The starting design is an 81-residue minibinder with three helices, set against a YwqK family antitoxin from an Enterococcus toxin-antitoxin system.

Target: MEDKQTDKILTKKYILEHGTNFEYLANGGKHGLEIVEFDENDNERVFTGLAYELYENGNLESYMFVRDGIKQGATVRFYSNGNIESISNMIDNVPEGKRIEYYENSAIKIEEERTGGFLMTFVKYDEDGNIIEEKKEPTDFDKMMVRKFG

Starting binder: MYYPGHPGRDIRVIFADFREEIKGMTREEKIEELKDLIANYEEVREMLAAGEASEVETEEYRYPEEILKNAVKIMTEDLLR

This is the structural model for those sequences.
Amino acid sequence: MEDKQTDKILTKKYILEHGTNFEYLANGGKHGLEIVEFDENDNERVFTGLAYELYENGNLESYMFVRDGIKQGATVRFYSNGNIESISNMIDNVPEGKRIEYYENSAIKIEEERTGGFLMTFVKYDEDGNIIEEKKEPTDFDKMMVRKFG
Amino acid sequence: MYYPGHPGRDIRVIFADFREEIKGMTREEKIEELKDLIANYEEVREMLAAGEASEVETEEYRYPEEILKNAVKIMTEDLLR
Repeated sequence: MEDKQTDKILTKKYILEHGTNFEYLANGGKHGLEIVEFDENDNERVFTGLAYELYENGNLESYMFVRDGIKQGATVRFYSNGNIESISNMIDNVPEGKRIEYYENSAIKIEEERTGGFLMTFVKYDEDGNIIEEKKEPTDFDKMMVRKFG
Repeated sequence: MYYPGHPGRDIRVIFADFREEIKGMTREEKIEELKDLIANYEEVREMLAAGEASEVETEEYRYPEEILKNAVKIMTEDLLR
């Protein structure tokens, strides 16, 4: 099945036009757990919007959606050549649902499912698309971790 | 130890939530929970020591290991007050 998750990826042009470079943001707020921005007097306030990072060569390193300092929605990372490295989903700063990691040549490397930030299932592939490792279902230990800390 | 770049949830949030959760427990409940936490901590350490986990699982299980280690420390400190 063709992977359609990349259909929703924002372009570099859009990100640079509408986003905020993380060099102007920081981790702050209560216990350093919120993404913050600074006003003209260096007072911090929680950030809402699109944030991004750049490699030295000017290509995107990452972007993320942020609401009230908290990651909400897609978080996408890139290799320095511009190819996607990973796509993750965040709900209230917690990784939740499907995550896909790619090789530098854009072949799928790992497909995983997370609940409460914990890894439930995964399939790892080689660069030719052959499965080299997999975990088809969460273990009792994984379920305990979700129950206690998820 | 929390390690940067882990795709999971920020471990500091987990500890803050855990501290709030245990405020609602009786001392008897805390003692029973501490026993469970210790058992689970030993389980993950045994999985890592056995070398039977895949490379992906080995990297991932350091995250639960750190969580359980600190949960044990938090509960012990609470019970000893």

All three binder helices gather around a target helix carrying F141, M145 and F149. The third also runs across the target's F118, L119 and F122, while the binder's N-terminal stretch reaches the target loops at L33 and V94. The structures and binding effects described here are computed, and however plausible, none has been measured.

The first mutant changes E to A at position 21, in the binder's first helix, where the glutamate only grazes the target's K148. It is predicted to bind more weakly. Alanine makes no lasting contact, and the binder's P7 loses the target's R114. Reaching the target from here probably takes a long side chain.

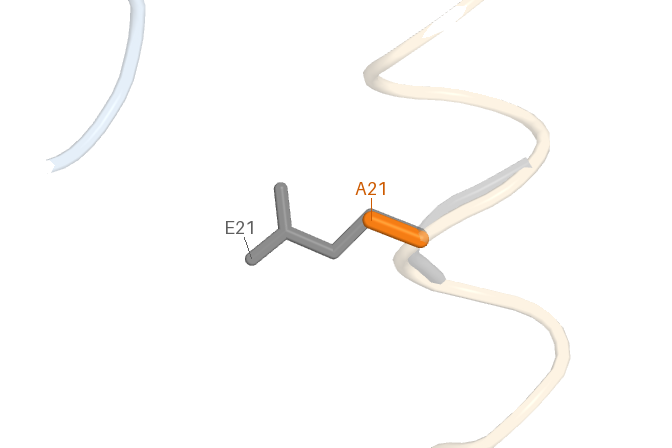
E to A at position 21, with no target residue near enough to draw; close-ups show old side chains in gray, new ones in orange and target residues in blue. Throughout, dashed lines are the polar contacts of just the one model drawn; a bond that most other predictions lack is treated as absent in the text.

The same glutamate, with its faint contact to K148, is next changed from E to R at position 21. This is expected to enhance affinity, and the mutant becomes the best design so far. Arginine hydrogen bonds to the backbone of K148, although the binder's R12 loses its bond to the target's H31 backbone. Carbonyls near the end of a helix often lack partners, which may explain why a long donor suits this spot.

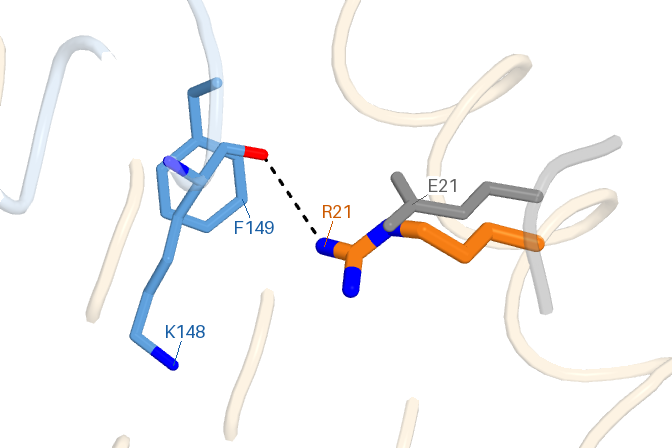
E to R at position 21, with the target's K148 and F149.

With R21 in place, A to L at position 16 enlarges a first-helix residue that has no regular contact with the target. Predicted binding is about the same, so alanine stays. Leucine does reach the target's H31, but this peripheral contact seems to be worth little.

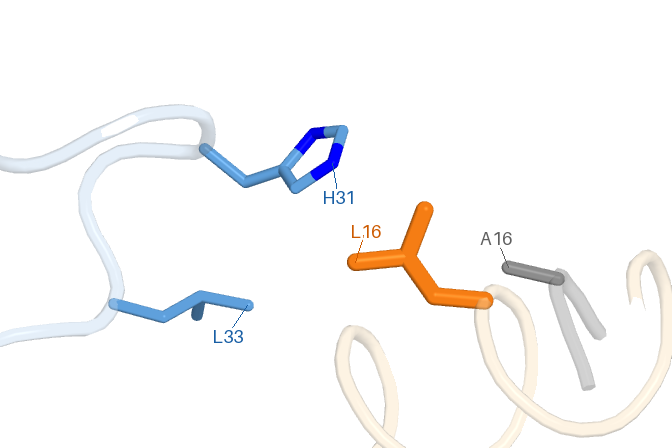
A to L at position 16, with the target's H31 and L33.

R to H at position 12 replaces an arginine that now only brushes the target's H31 and L33. No real change in affinity is expected, and arginine is kept. Histidine has no persistent contact, suggesting that the arginine was contributing little.

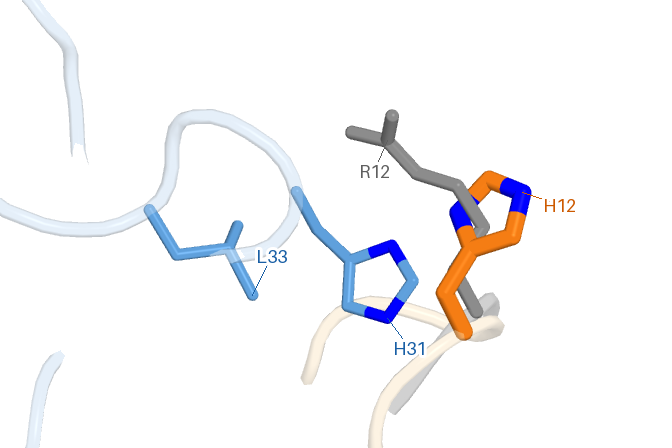
R to H at position 12, with the target's H31 and L33.

Just before the binder's third helix, S to E at position 54 alters a loop serine that rests against the target's E133. The mutant is predicted to bind much more weakly. The binder shifts, E54 finds no stable partner, and its neighbors V56 and E57 come off the target's F122. A new salt bridge from the binder's D36 to K148 does not compensate. Repulsion between E54 and E133 is the likely cause.

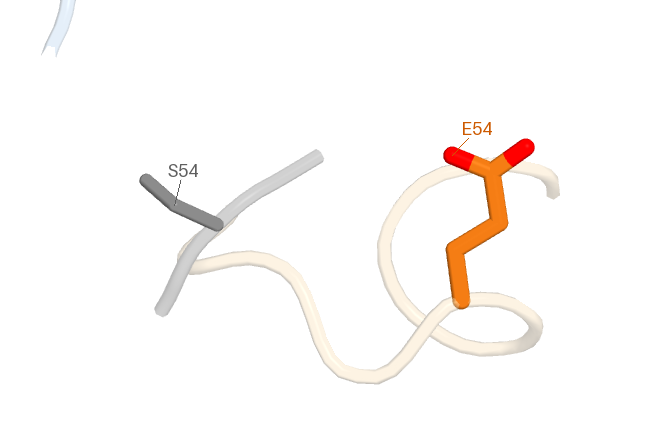
S to E at position 54, with no target residue near enough to draw.

In the binder's N-terminal loop, R to H at position 9 swaps out an arginine lying against the target's V94. The mutation is expected to reduce affinity. Yet histidine touches both V94 and P95, and the binder's R12 gains contacts with the target's G32 backbone and L33. The contacts don't explain this loss.

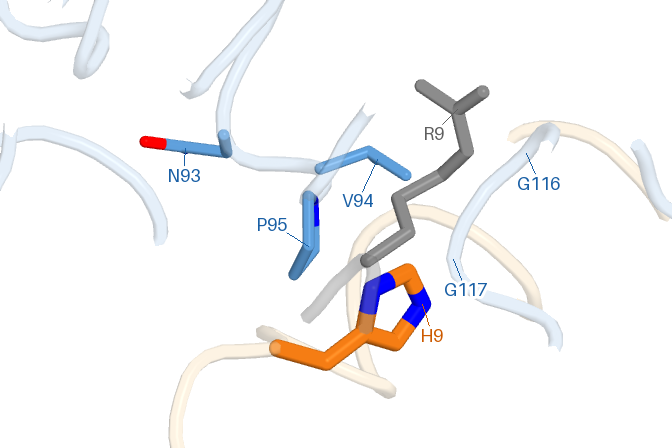
R to H at position 9, with the target's N93, V94, P95, G116 and G117.

I to R at position 67 changes a third-helix residue nestled among the target's F118, M145 and F149. Far weaker binding is predicted. The mutant cannot be placed reliably on the target, so there are no new contacts to interpret. Presumably this nonpolar patch needs a hydrophobic partner and cannot accommodate a buried charge.

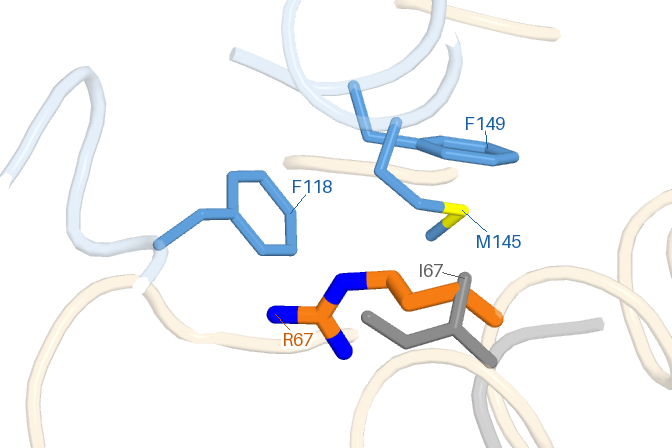
I to R at position 67, with the target's F118, M145 and F149.

One turn earlier, P to K at position 64 replaces a proline touching the target's F141 and M145. This mutant is predicted to bind more tightly and takes over as the best design so far. Lysine keeps those contacts, adds F118 and forms a salt bridge with D142, despite sitting near the target's positive K135. Elsewhere, the binder's E55 pairs with K124 and N40 reaches F141, while E57 leaves F122 and lies near E133. Lysine's carbon chain can cover nonpolar surface while its tip meets the acid, and removing proline may also help the helix.

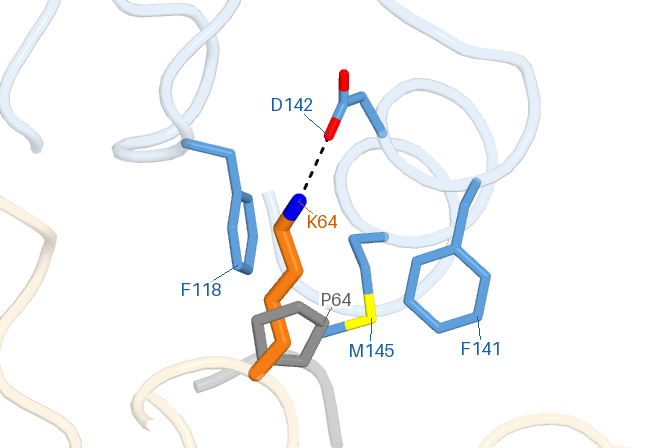
P to K at position 64, with the target's F118, F141, D142 and M145.

The design with R21 and K64 next receives K to Y at position 64, giving up the lysine that spans F118, F141 and M145 and pairs with D142. Expected affinity is essentially unchanged, so lysine remains. Tyrosine covers the same residues and hydrogen bonds to D142. A nonpolar body with a polar tip seems to matter more than the charge itself.

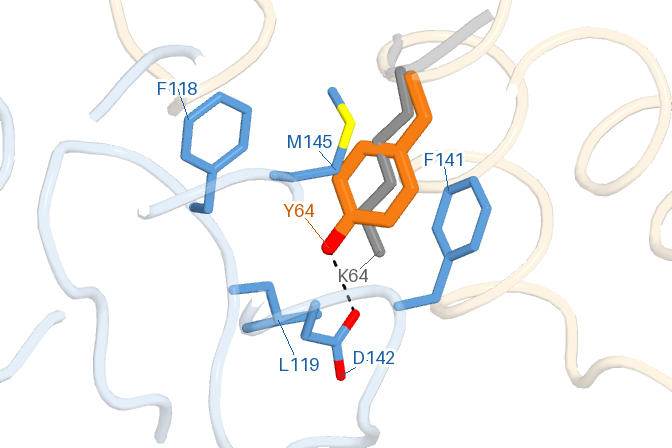
K to Y at position 64, with the target's F118, L119, F141, D142 and M145.

E to V at position 57 removes a third-helix glutamate that sits near the like-charged E133 of the target. The mutant is predicted to bind about as well and is not carried forward. Valine settles against F122, but the binder's E55 and V56 both lose the target's K124, so gains and losses may cancel.

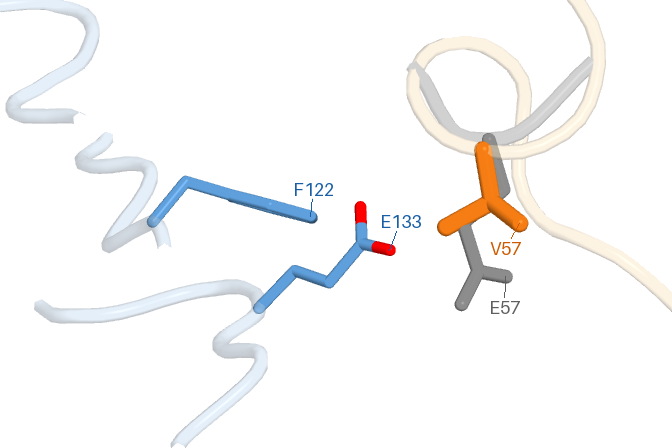
E to V at position 57, with the target's F122 and E133.

The next mutation, E to L at position 60, concerns a glutamate that forms a salt bridge with the target's R114 and leans on L119. Here the prediction is weaker binding. Leucine retains L119 but cannot pair with R114, and the binder also loses the contacts of E55 with K124 and K64 with F118. The charge pair probably helps hold the third helix in place.

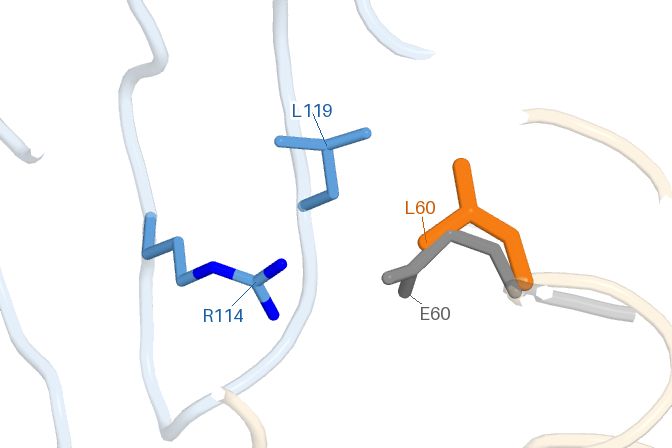
E to L at position 60, with the target's R114 and L119.

I to T at position 67 returns to the isoleucine among F118, M145 and F149. Threonine is expected to reduce affinity. It still meets M145 and F149 but no longer reaches F118, and the binder's E55 and V56 again lose K124. Taken with the arginine mutant, this suggests the site wants a nonpolar side chain large enough to fill it.

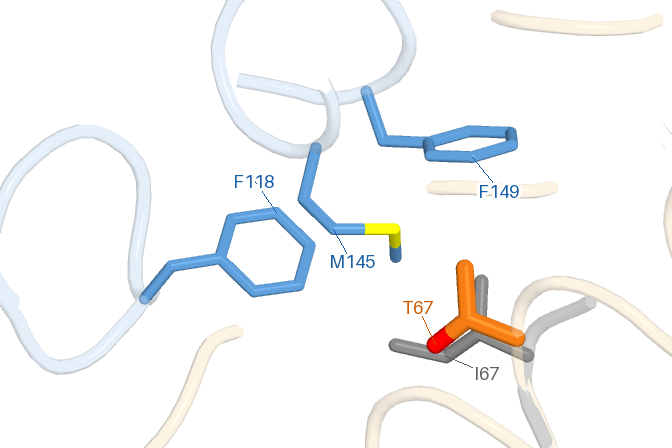
I to T at position 67, with the target's F118, M145 and F149.

Back in the first helix, V to E at position 13 changes a valine in contact with the target's L33. Tighter binding is predicted, making this the best design so far. Glutamate also lies against L33, with no new salt bridge or hydrogen bond. Farther away, the binder's E57 regains F122 and E55 loses K124. These contacts offer no clear reason for the gain.

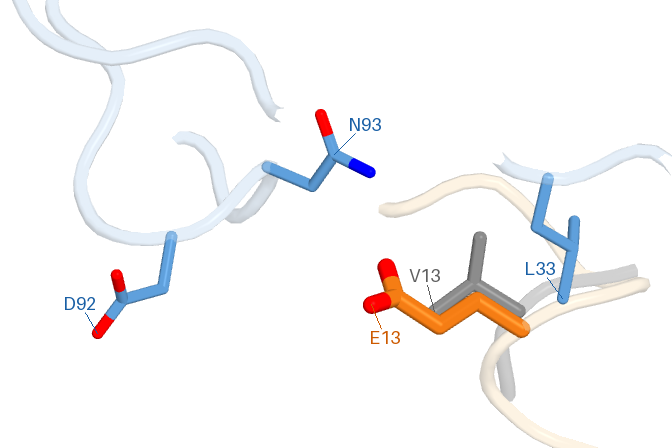
V to E at position 13, with the target's L33, D92 and N93.

On the design carrying E13, R21 and K64, E to L at position 33 replaces a second-helix glutamate that is salt bridged to the target's K148. Affinity is expected to stay about level, and glutamate is retained. Leucine lies along K148 while the binder's N40 gains a hydrogen bond to it, which together may make up for the lost charge pair.

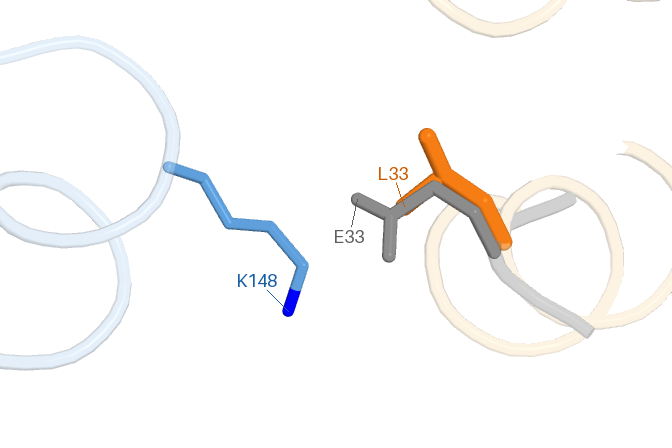
E to L at binder position 33, with the target's K148.

K to Y at position 64 is now tried with E13 present, the lysine still touching F118, F141 and M145 and pairing with D142. The mutant is predicted to bind neither more tightly nor more weakly, so lysine stays. Tyrosine again keeps the nonpolar contacts and hydrogen bonds to D142, apparently doing the same job.

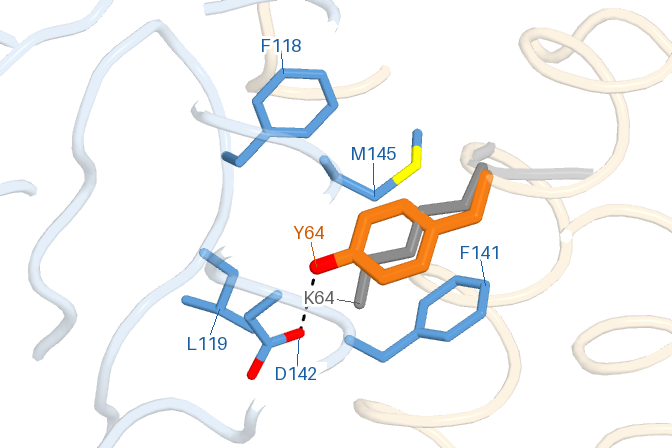
K to Y at position 64 in the design with E13, with the target's F118, L119, F141, D142 and M145.

L to P at position 68 alters a third-helix leucine seated against the target's F141, M145 and F149. This is expected to reduce affinity sharply. Proline keeps only a glancing contact with M145, and the binder's N40 loses F141. It probably both leaves a gap in the hydrophobic center and distorts the helix.

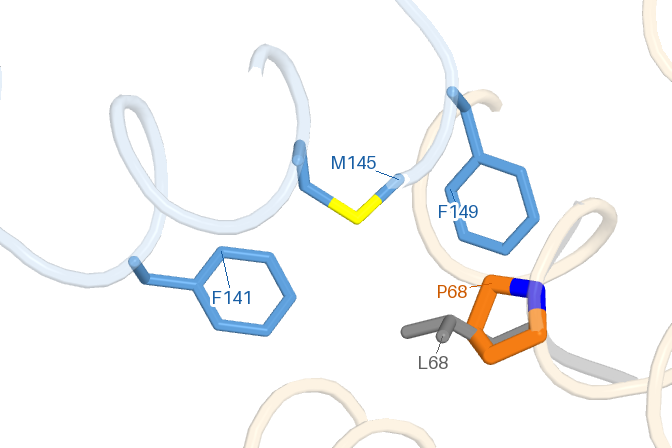
L to P at position 68, with the target's F141, M145 and F149.

The best design overall carries three mutations: V to E at position 13, E to R at position 21 and P to K at position 64. It is predicted to bind much more tightly than the starting design, with a confidently modelled interface.

Final binder: MYYPGHPGRDIREIFADFRERIKGMTREEKIEELKDLIANYEEVREMLAAGEASEVETEEYRYKEEILKNAVKIMTEDLLR

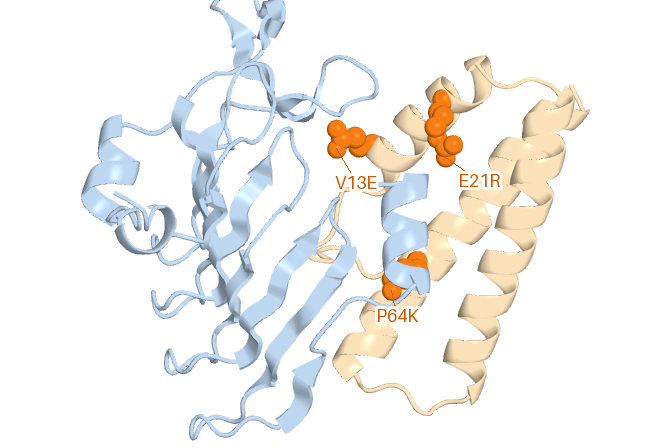
The final complex, with the target in pale blue, the binder in pale orange and the mutated side chains as orange spheres.

For this target, the predictions favor hydrophobic cover over F118, F141, M145 and F149. The binder's I67 and L68 carry that center, surrounded by I14, F18, L37, V44, Y63 and A71, which were not varied. Around it, they favor long side chains with suitable polar ends: arginine at position 21 for the K148 backbone, lysine or tyrosine at 64 for D142, and glutamate at 60 for R114. They also prefer arginine to histidine at 9 and glutamate to valine at 13, for reasons that remain unclear. Positions 12, 16, 33 and 57 tolerate the substitutions tried. The things to avoid are a charged or small polar residue at 67, proline at 68, trimming 21 to alanine, and an acid at 54 facing the target's E133.